Interviewer: A phenylalanine near the start of the target chain lies against the nanobody's framework in the starting model. What are the two proteins?

Designer: The target is a transposase IS111A/IS1328/IS1533 N-terminal domain-containing protein from Planctomycetia, possibly just one domain of it, and the binder is a nanobody. Every structure and outcome here comes from computer prediction, not measurement.

Interviewer: The target sequence is: MEFTMSARSDAACFVGIDLHKDTLTACTIAAKGGEITYRKIACVAREKVREFLANLPRPSVVAIETVGFYRWLWTEAELVVDQVLLADARGA

The starting binder, numbered sequentially rather than by an antibody scheme, is: DVQLQESGGGLVQAGGSLRLSCAASGSSSDYLIAGWWRQAPGKEREFVARILGSGRTNLADSVKGRFTISIDSAENTLALQMNRLKPEDTAVYYCFAFSSRVYWGQGTQVTVSS

The two are predicted to dock like this:
Amino acid sequence: MEFTMSARSDAACFVGIDLHKDTLTACTIAAKGGEITYRKIACVAREKVREFLANLPRPSVVAIETVGFYRWLWTEAELVVDQVLLADARGA
Amino acid sequence: DVQLQESGGGLVQAGGSLRLSCAASGSSSDYLIAGWWRQAPGKEREFVARILGSGRTNLADSVKGRFTISIDSAENTLALQMNRLKPEDTAVYYCFAFSSRVYWGQGTQVTVSS
């Protein structure tokens, strides 16, 4: 397939969240510099999820990848981040 | 399931130019960030350049003014134009792309001789 870029405003950081039933893995990329960090959080630890999202440098963009129930995370992210997107998790 | 493949590496004399390309295969995805990192022998992988979905670019100080990152709309590839190459630019160059996770290419060797 082809290299397609999402048409988005500039942001200070970008987060990709791979959401599974019991855990999520967040990959955070700063818009400046070369920092890429990973964090794994249990989905039941809602306070830790909220803290992670609230502490992101702003403006922030979060993309959520999942094949399961994601609305709780999307709702949490919309409260504190500047843009939330749903990424297609269905590959081959 | 996304795979990134770099091309355009090789041997070039100091002062010369190379153009690297990165193509994606597998499932289509709208990337938020794409870019290039490099790793010289015995060193850690270092940031070279990135491009955002907005079109904004950021380059490492060591390559600013010499390298340009872009999306080639005709080929739908990520490109890195490298001008006025120096021996210290010698490295394996890795393409990366980011959506919900980071994808890395396998790397292409760039060797700049005196």

Each step is compared with the reference, the best design so far. Is Tyr31Phe predicted to make the binder engage the target more strongly?

Designer: No, about as strongly. Either ring in CDR1 rests on target Phe3 and Met5, while the backbone hydrogen-bonds to target Thr4 and Ser6. The hydroxyl seems dispensable, and the reference stays.

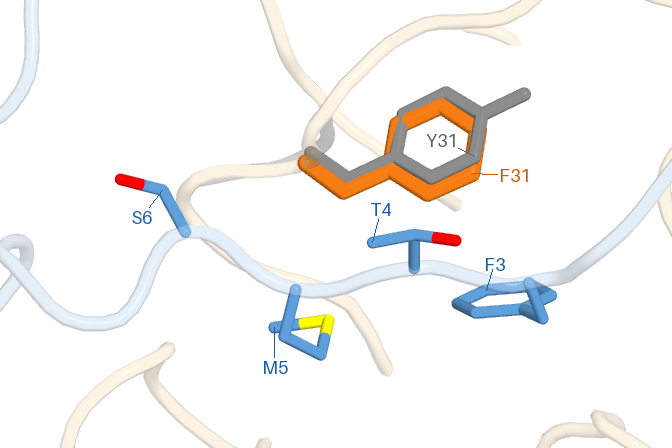
Tyr31Phe beside target Phe3, Thr4, Met5 and Ser6, with the old side chain gray, the new one orange and target residues blue. In every panel, a dashed line is a polar contact in that particular model; the text counts only contacts that most of the models share.

Interviewer: Is Ile33Trp + Arg101Lys expected to favour binding?

Designer: No, it looks unfavourable, and no reliable complex emerges. Ile33 in CDR1 sits against target Phe14 and Ile29, and Arg101 in CDR3 forms salt bridges with target Asp18 and Glu65. Tryptophan may be too bulky, or lysine may bridge the acids poorly.

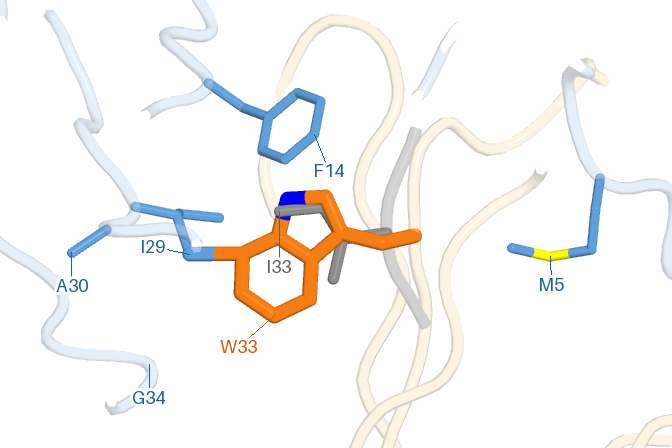
Ile33Trp near target Met5, Phe14 and Ile29.

Interviewer: With Leu32Val, would you predict a stronger or weaker binder?

Designer: Weaker. Leu32 in CDR1 leans on target Phe14, and with valine the binder has no dependable placement. A shorter side chain, branched next to the backbone, probably fits that hydrophobic surface badly.

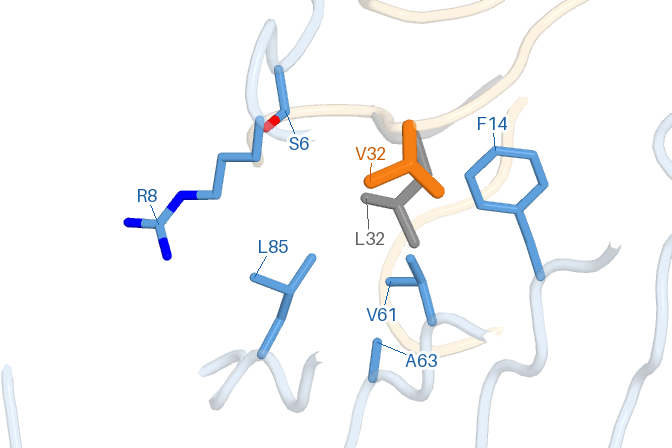
Leu32Val near target Phe14, Val61, Ala63 and Leu85.

Interviewer: What's Gly53Trp + Ser54Ala predicted to do to binding?

Designer: Likely diminish it, leaving the complex uncertain. In CDR2, Gly53 skims the target from Met5 to Arg8, while Ser54 touches target Ser9 and hydrogen-bonds to Asp10. Either the added bulk or the missing hydroxyl could be responsible.

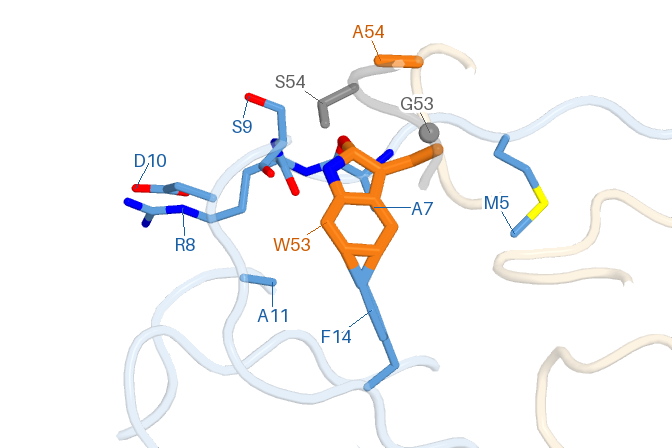
Gly53Trp + Ser54Ala near target Met5, Ala7, Ser9 and Asp10.

Interviewer: Will Gly53Lys alone strengthen the modelled binding?

Designer: No, it weakens it, with no trustworthy arrangement found. Even a flexible side chain seems unwelcome beside the target's N-terminal stretch, though repulsion from target Arg8 could also contribute.

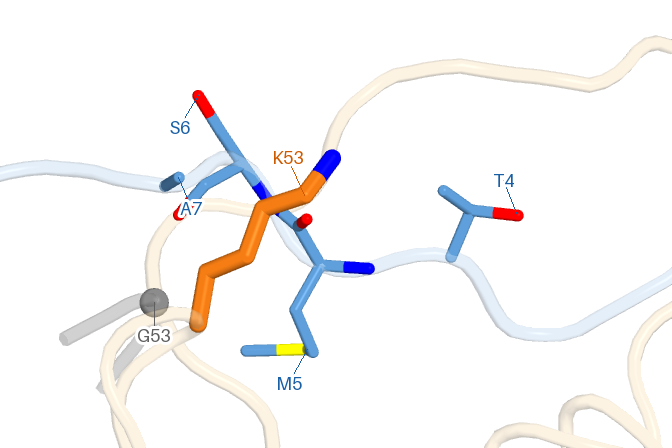
Gly53Lys laid onto the earlier design's pose, beside target Thr4 through Ala7.

Interviewer: Does Gly53Glu count as favourable in the predictions?

Designer: No, unfavourable, again without a credible complex. Since both charges fare poorly, I infer that the position lacks room, or needs a backbone shape that glycine adopts easily.

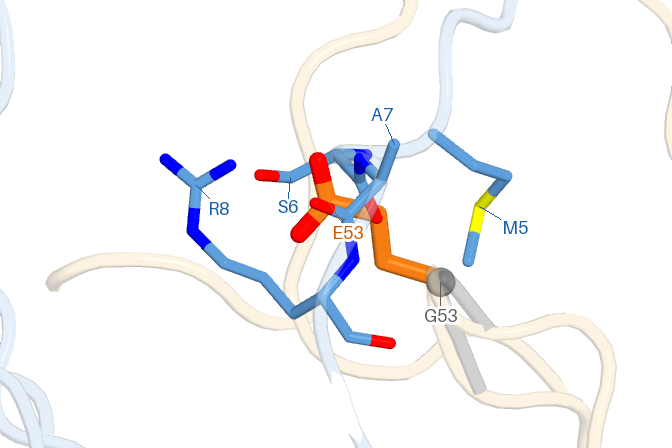
Gly53Glu laid onto the earlier design's pose, beside target Met5 through Arg8.

Interviewer: Would Gly53Thr + Phe98Val give a stronger or weaker predicted binder?

Designer: Weaker, with the docking unresolved. Phe98 in CDR3 covers target Phe14, Val15, Gly16, Cys27 and Ile29. Valine might underfill that patch, but losing the binder's Gly53 could explain the result by itself.

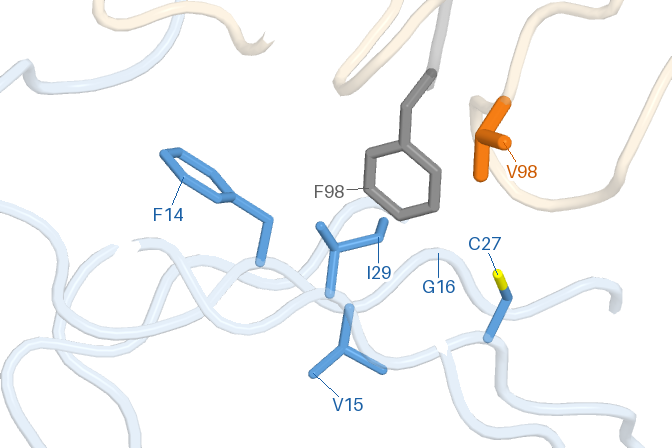
Phe98Val at target Phe14, Val15, Gly16, Cys27 and Ile29.

Interviewer: What's the expected effect of Phe98Leu on binding?

Designer: Likely to enhance it, so this becomes the reference. Leucine keeps the contacts with target Phe14, Cys27 and Ile29. Binder Ser100 gains backbone hydrogen bonds to target Ile17 and Asp18, and binder Trp37 reaches target Ile36, although Arg56 loses its salt bridge to target Asp10. The smaller side chain may let CDR3 settle closer to the target's strand.

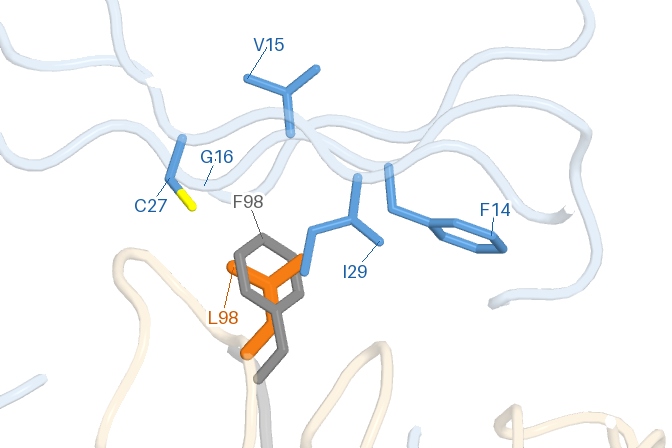
Phe98Leu at target Phe14, Val15, Gly16, Cys27 and Ile29.

Interviewer: Should Tyr31Phe + Ser54Asp tighten the predicted engagement?

Designer: Yes, and both swaps enter the reference. Phe31 preserves the tyrosine's contacts. Where Ser54 only grazed the target, Asp54 meets its Ser9 and hydrogen-bonds to the backbone of its Asp10. Binder Arg56 bonds to the target's Ala11 backbone, while Trp37 and Phe47 lose some framework packing. Tyr31Phe was neutral earlier, which hints at the aspartate, but that swap is never tried alone.

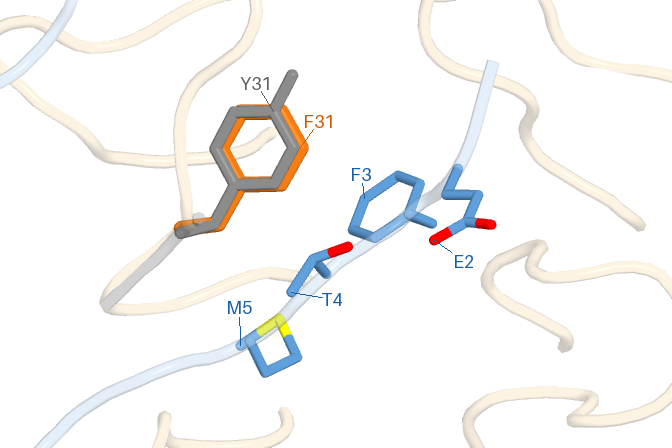
Tyr31Phe beside target Glu2, Phe3, Thr4 and Met5.

Interviewer: Is Leu32Ile a favourable swap for modelled binding?

Designer: No, unfavourable. Leu32 now contacts target Phe14, Val61 and Ala63. Isoleucine trades Val61 for Ala7 and Leu85, and binder Asp30, Leu52 and Arg56 lose contacts, though Trp37 regains some. As with valine, branching next to the backbone may be the trouble.

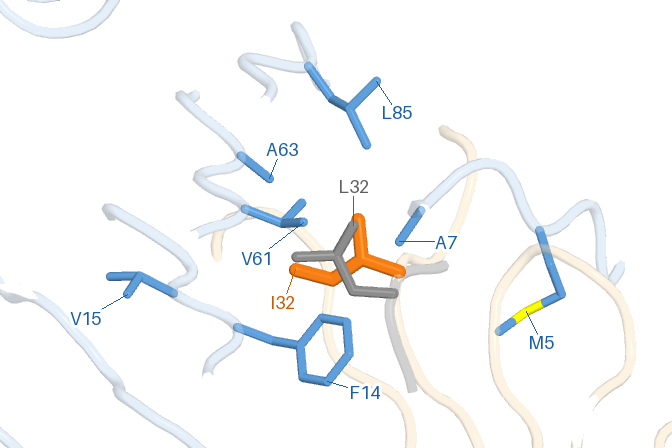
Leu32Ile among target Ala7, Phe14, Val61, Ala63 and Leu85.

Interviewer: With Gly26Asn + Ser100Phe, is the binder expected to be stronger or weaker?

Designer: Neither; comparable to before, so the reference stands. Position 26 in CDR1 stays peripheral. Phe100 retains the serine's backbone bonds and its contact with target Glu65, and adds packing on target Ile17, Asp18, Ala87 and Ala89. The contacts don't explain why this brings no gain.

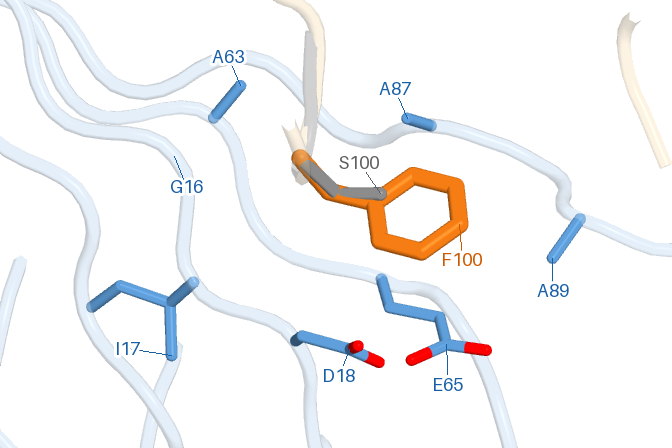
Ser100Phe near target Ile17, Asp18, Glu65, Ala87 and Ala89.

Interviewer: What do the predictions say Arg56Ser + Val102Leu does to binding?

Designer: Likely enhance it, by a large margin, making this the reference. Ser56 in CDR2 gives up the bond to target Ala11 and hardly reaches the target. In CDR3, Val102 touched target Cys27, whereas Leu102 spans Cys27 and Ile36. Binder Trp37 also returns to Ile36, while Arg50 loses some hydrogen bonds. Fuller hydrophobic coverage is a plausible reason, but the swaps can't be credited separately.

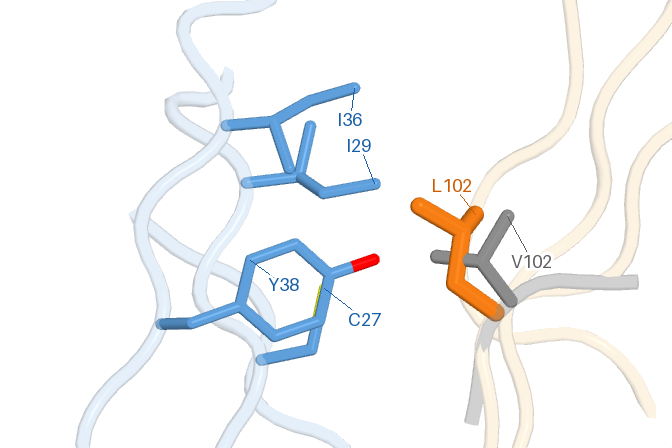
Val102Leu near target Cys27, Ile29, Ile36 and Tyr38.

Interviewer: Will Gly26Arg + Leu32Phe make the computed engagement stronger?

Designer: No, about as strong, and neither swap is kept. Arg26 merely brushes target Arg90. Phe32 holds leucine's contacts and adds target Met5 and Leu85, but binder Cys22 and Ala24 slip off target Phe3. The pocket appears to accept a ring, with gains and losses perhaps cancelling.

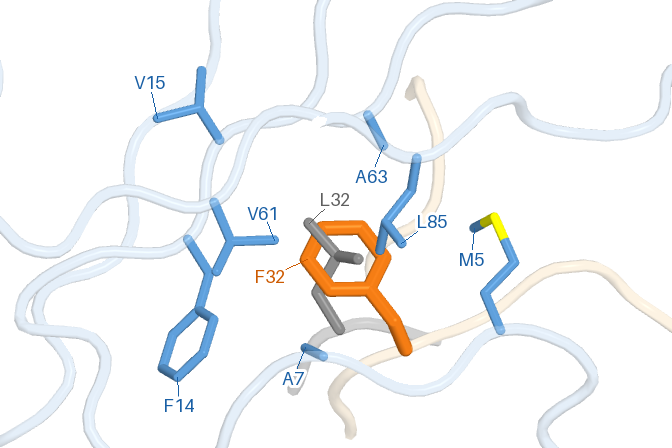
Leu32Phe among target Met5, Ala7, Phe14, Val61, Ala63 and Leu85.

Interviewer: Do the predictions favour Ser27Met + Asn58Gln?

Designer: No, it is strongly unfavourable. Met27 in CDR1 reaches target Ala89 and Arg90, where serine made only glancing contact. In CDR2, Gln58 loses asparagine's hydrogen bond to the target's Gly33 backbone, and binder Phe47 comes away from target Gly33 and Gly34. Losing that loop may be the cost, though methionine could share the blame.

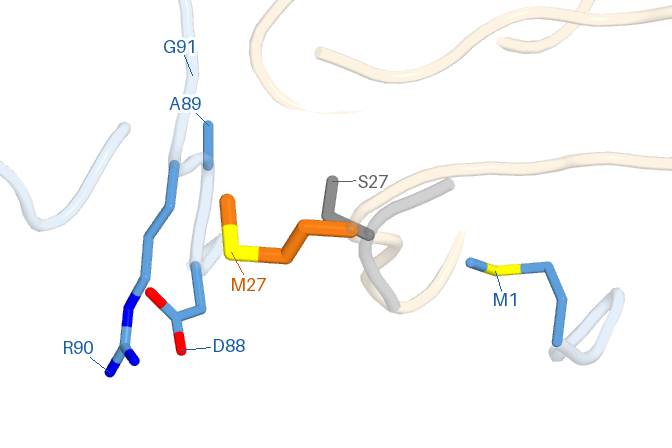
Ser27Met near target Asp88, Ala89, Arg90 and Gly91.

Interviewer: Would Ser27Ala make a stronger or weaker binder in the model?

Designer: Neither; much as before, so serine stays. Alanine rests against target Arg90 and Gly91, and nothing else shifts. The hydroxyl seems to matter little at this edge.

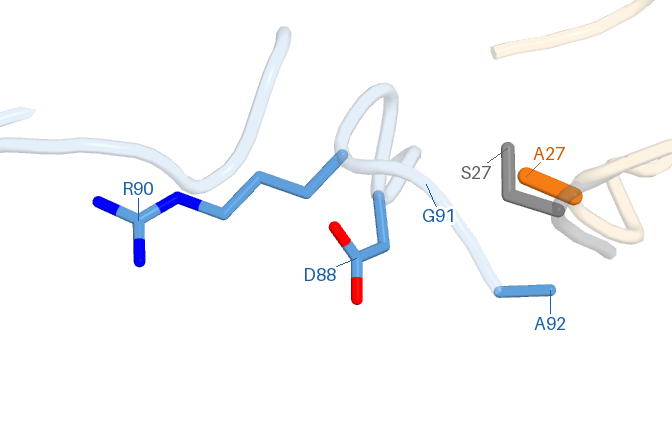
Ser27Ala beside target Asp88, Arg90, Gly91 and Ala92.

Interviewer: What's Ala34Leu + Leu52Gln expected to do to binding?

Designer: Likely diminish it sharply. Leu34 in CDR1 still meets target Phe3 and Met5, but binder Cys22 loses Phe3, and Phe31 loses its backbone bond to target Ser6. Gln52 in CDR2 lets go of target Ser9 and puts a polar group against Phe14. Crowding, poorer hydrophobic packing or both could account for it.

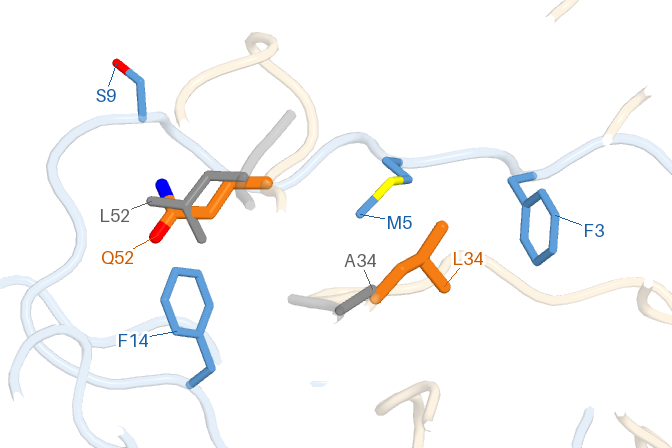
Ala34Leu + Leu52Gln near target Phe3, Met5, Ser9 and Phe14.

Interviewer: Is Leu32Asn + Ala34Val predicted to improve the binder's grip?

Designer: No, it looks far weaker. Asn32 stays on target Phe14 and hydrogen-bonds to the Val15 backbone, but abandons target Ala7, Val61 and Ala63. Val34 keeps alanine's partners, yet binder Cys22 again loses target Phe3. The new bond probably can't repay the lost packing, and valine may add crowding.

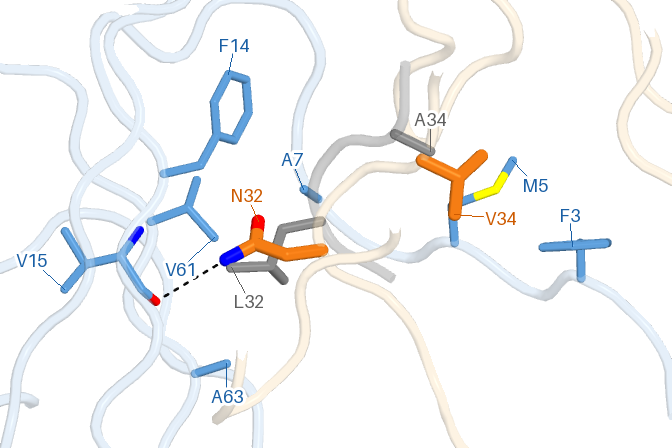
Leu32Asn + Ala34Val near target Phe3, Met5, Phe14, Val15, Val61 and Ala63.

Interviewer: Is Leu32Asn + Ile33Ala favourable for predicted binding?

Designer: No, severely unfavourable, with no convincing complex. Leu32 and Ile33 both contact target Phe14, and Ile33 also covers target Ile29. Making one polar and the other small presumably strips away the hydrophobic centre of the interface.

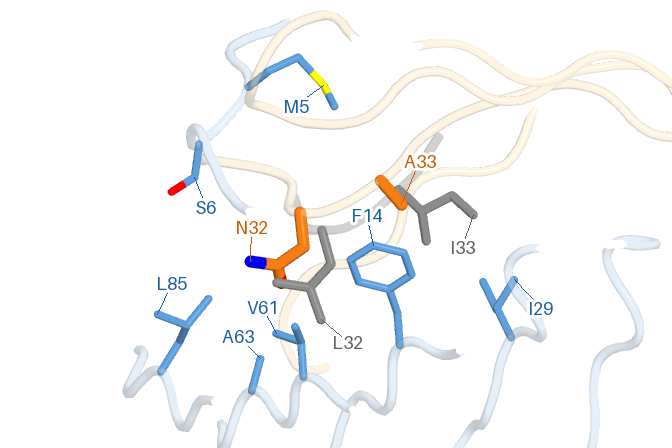
Leu32Asn + Ile33Ala near target Phe14, Ile29, Val61 and Ala63.

Interviewer: Which design comes out best overall?

Designer: The one carrying Tyr31Phe + Ser54Asp + Arg56Ser + Phe98Leu + Val102Leu. It is predicted to bind far better than the start, with a confidently modelled interface.

Its sequence is: DVQLQESGGGLVQAGGSLRLSCAASGSSSDFLIAGWWRQAPGKEREFVARILGDGSTNLADSVKGRFTISIDSAENTLALQMNRLKPEDTAVYYCFALSSRLYWGQGTQVTVSS

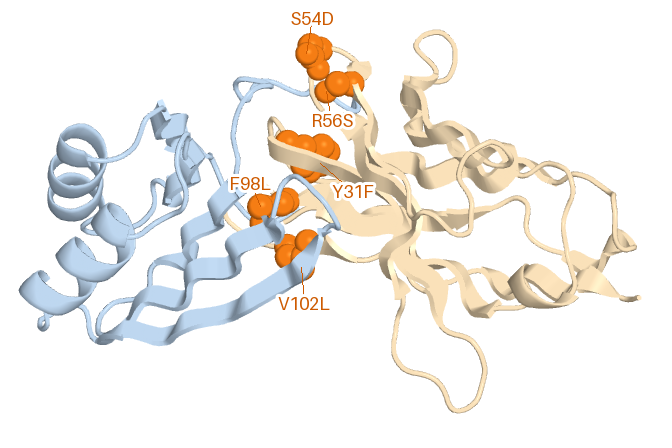
The final complex, with the target pale blue, the binder pale orange and side chains that differ from the start as orange spheres.

Interviewer: So what does this target want from a binder?

Designer: The predictions favour medium-sized hydrophobic side chains across its strands. Binder Leu32, Ile33, Leu52 and Leu98 surround target Phe14, while Leu102 covers target Cys27 and Ile36, with framework Trp37 and Trp104 joining at Ile36. Target Phe3 and Met5 lie against an aromatic ring at binder position 31 and a small alanine at 34.

Polar contacts frame that centre. Binder Phe31 and Ser100 pair with the target's backbone, Asp54 bonds to target Ser9, Arg50 and Asn58 hold the target's loop at Ala31 and Gly33, and Arg101 bridges target Asp18 and Glu65.

The predictions argue for keeping the binder's Gly53 and avoiding valine or isoleucine at 32. From paired swaps only, they also caution against asparagine at 32, resizing 33, enlarging 34, making 52 polar or lengthening 58. Extra contacts alone do not ensure better predicted binding.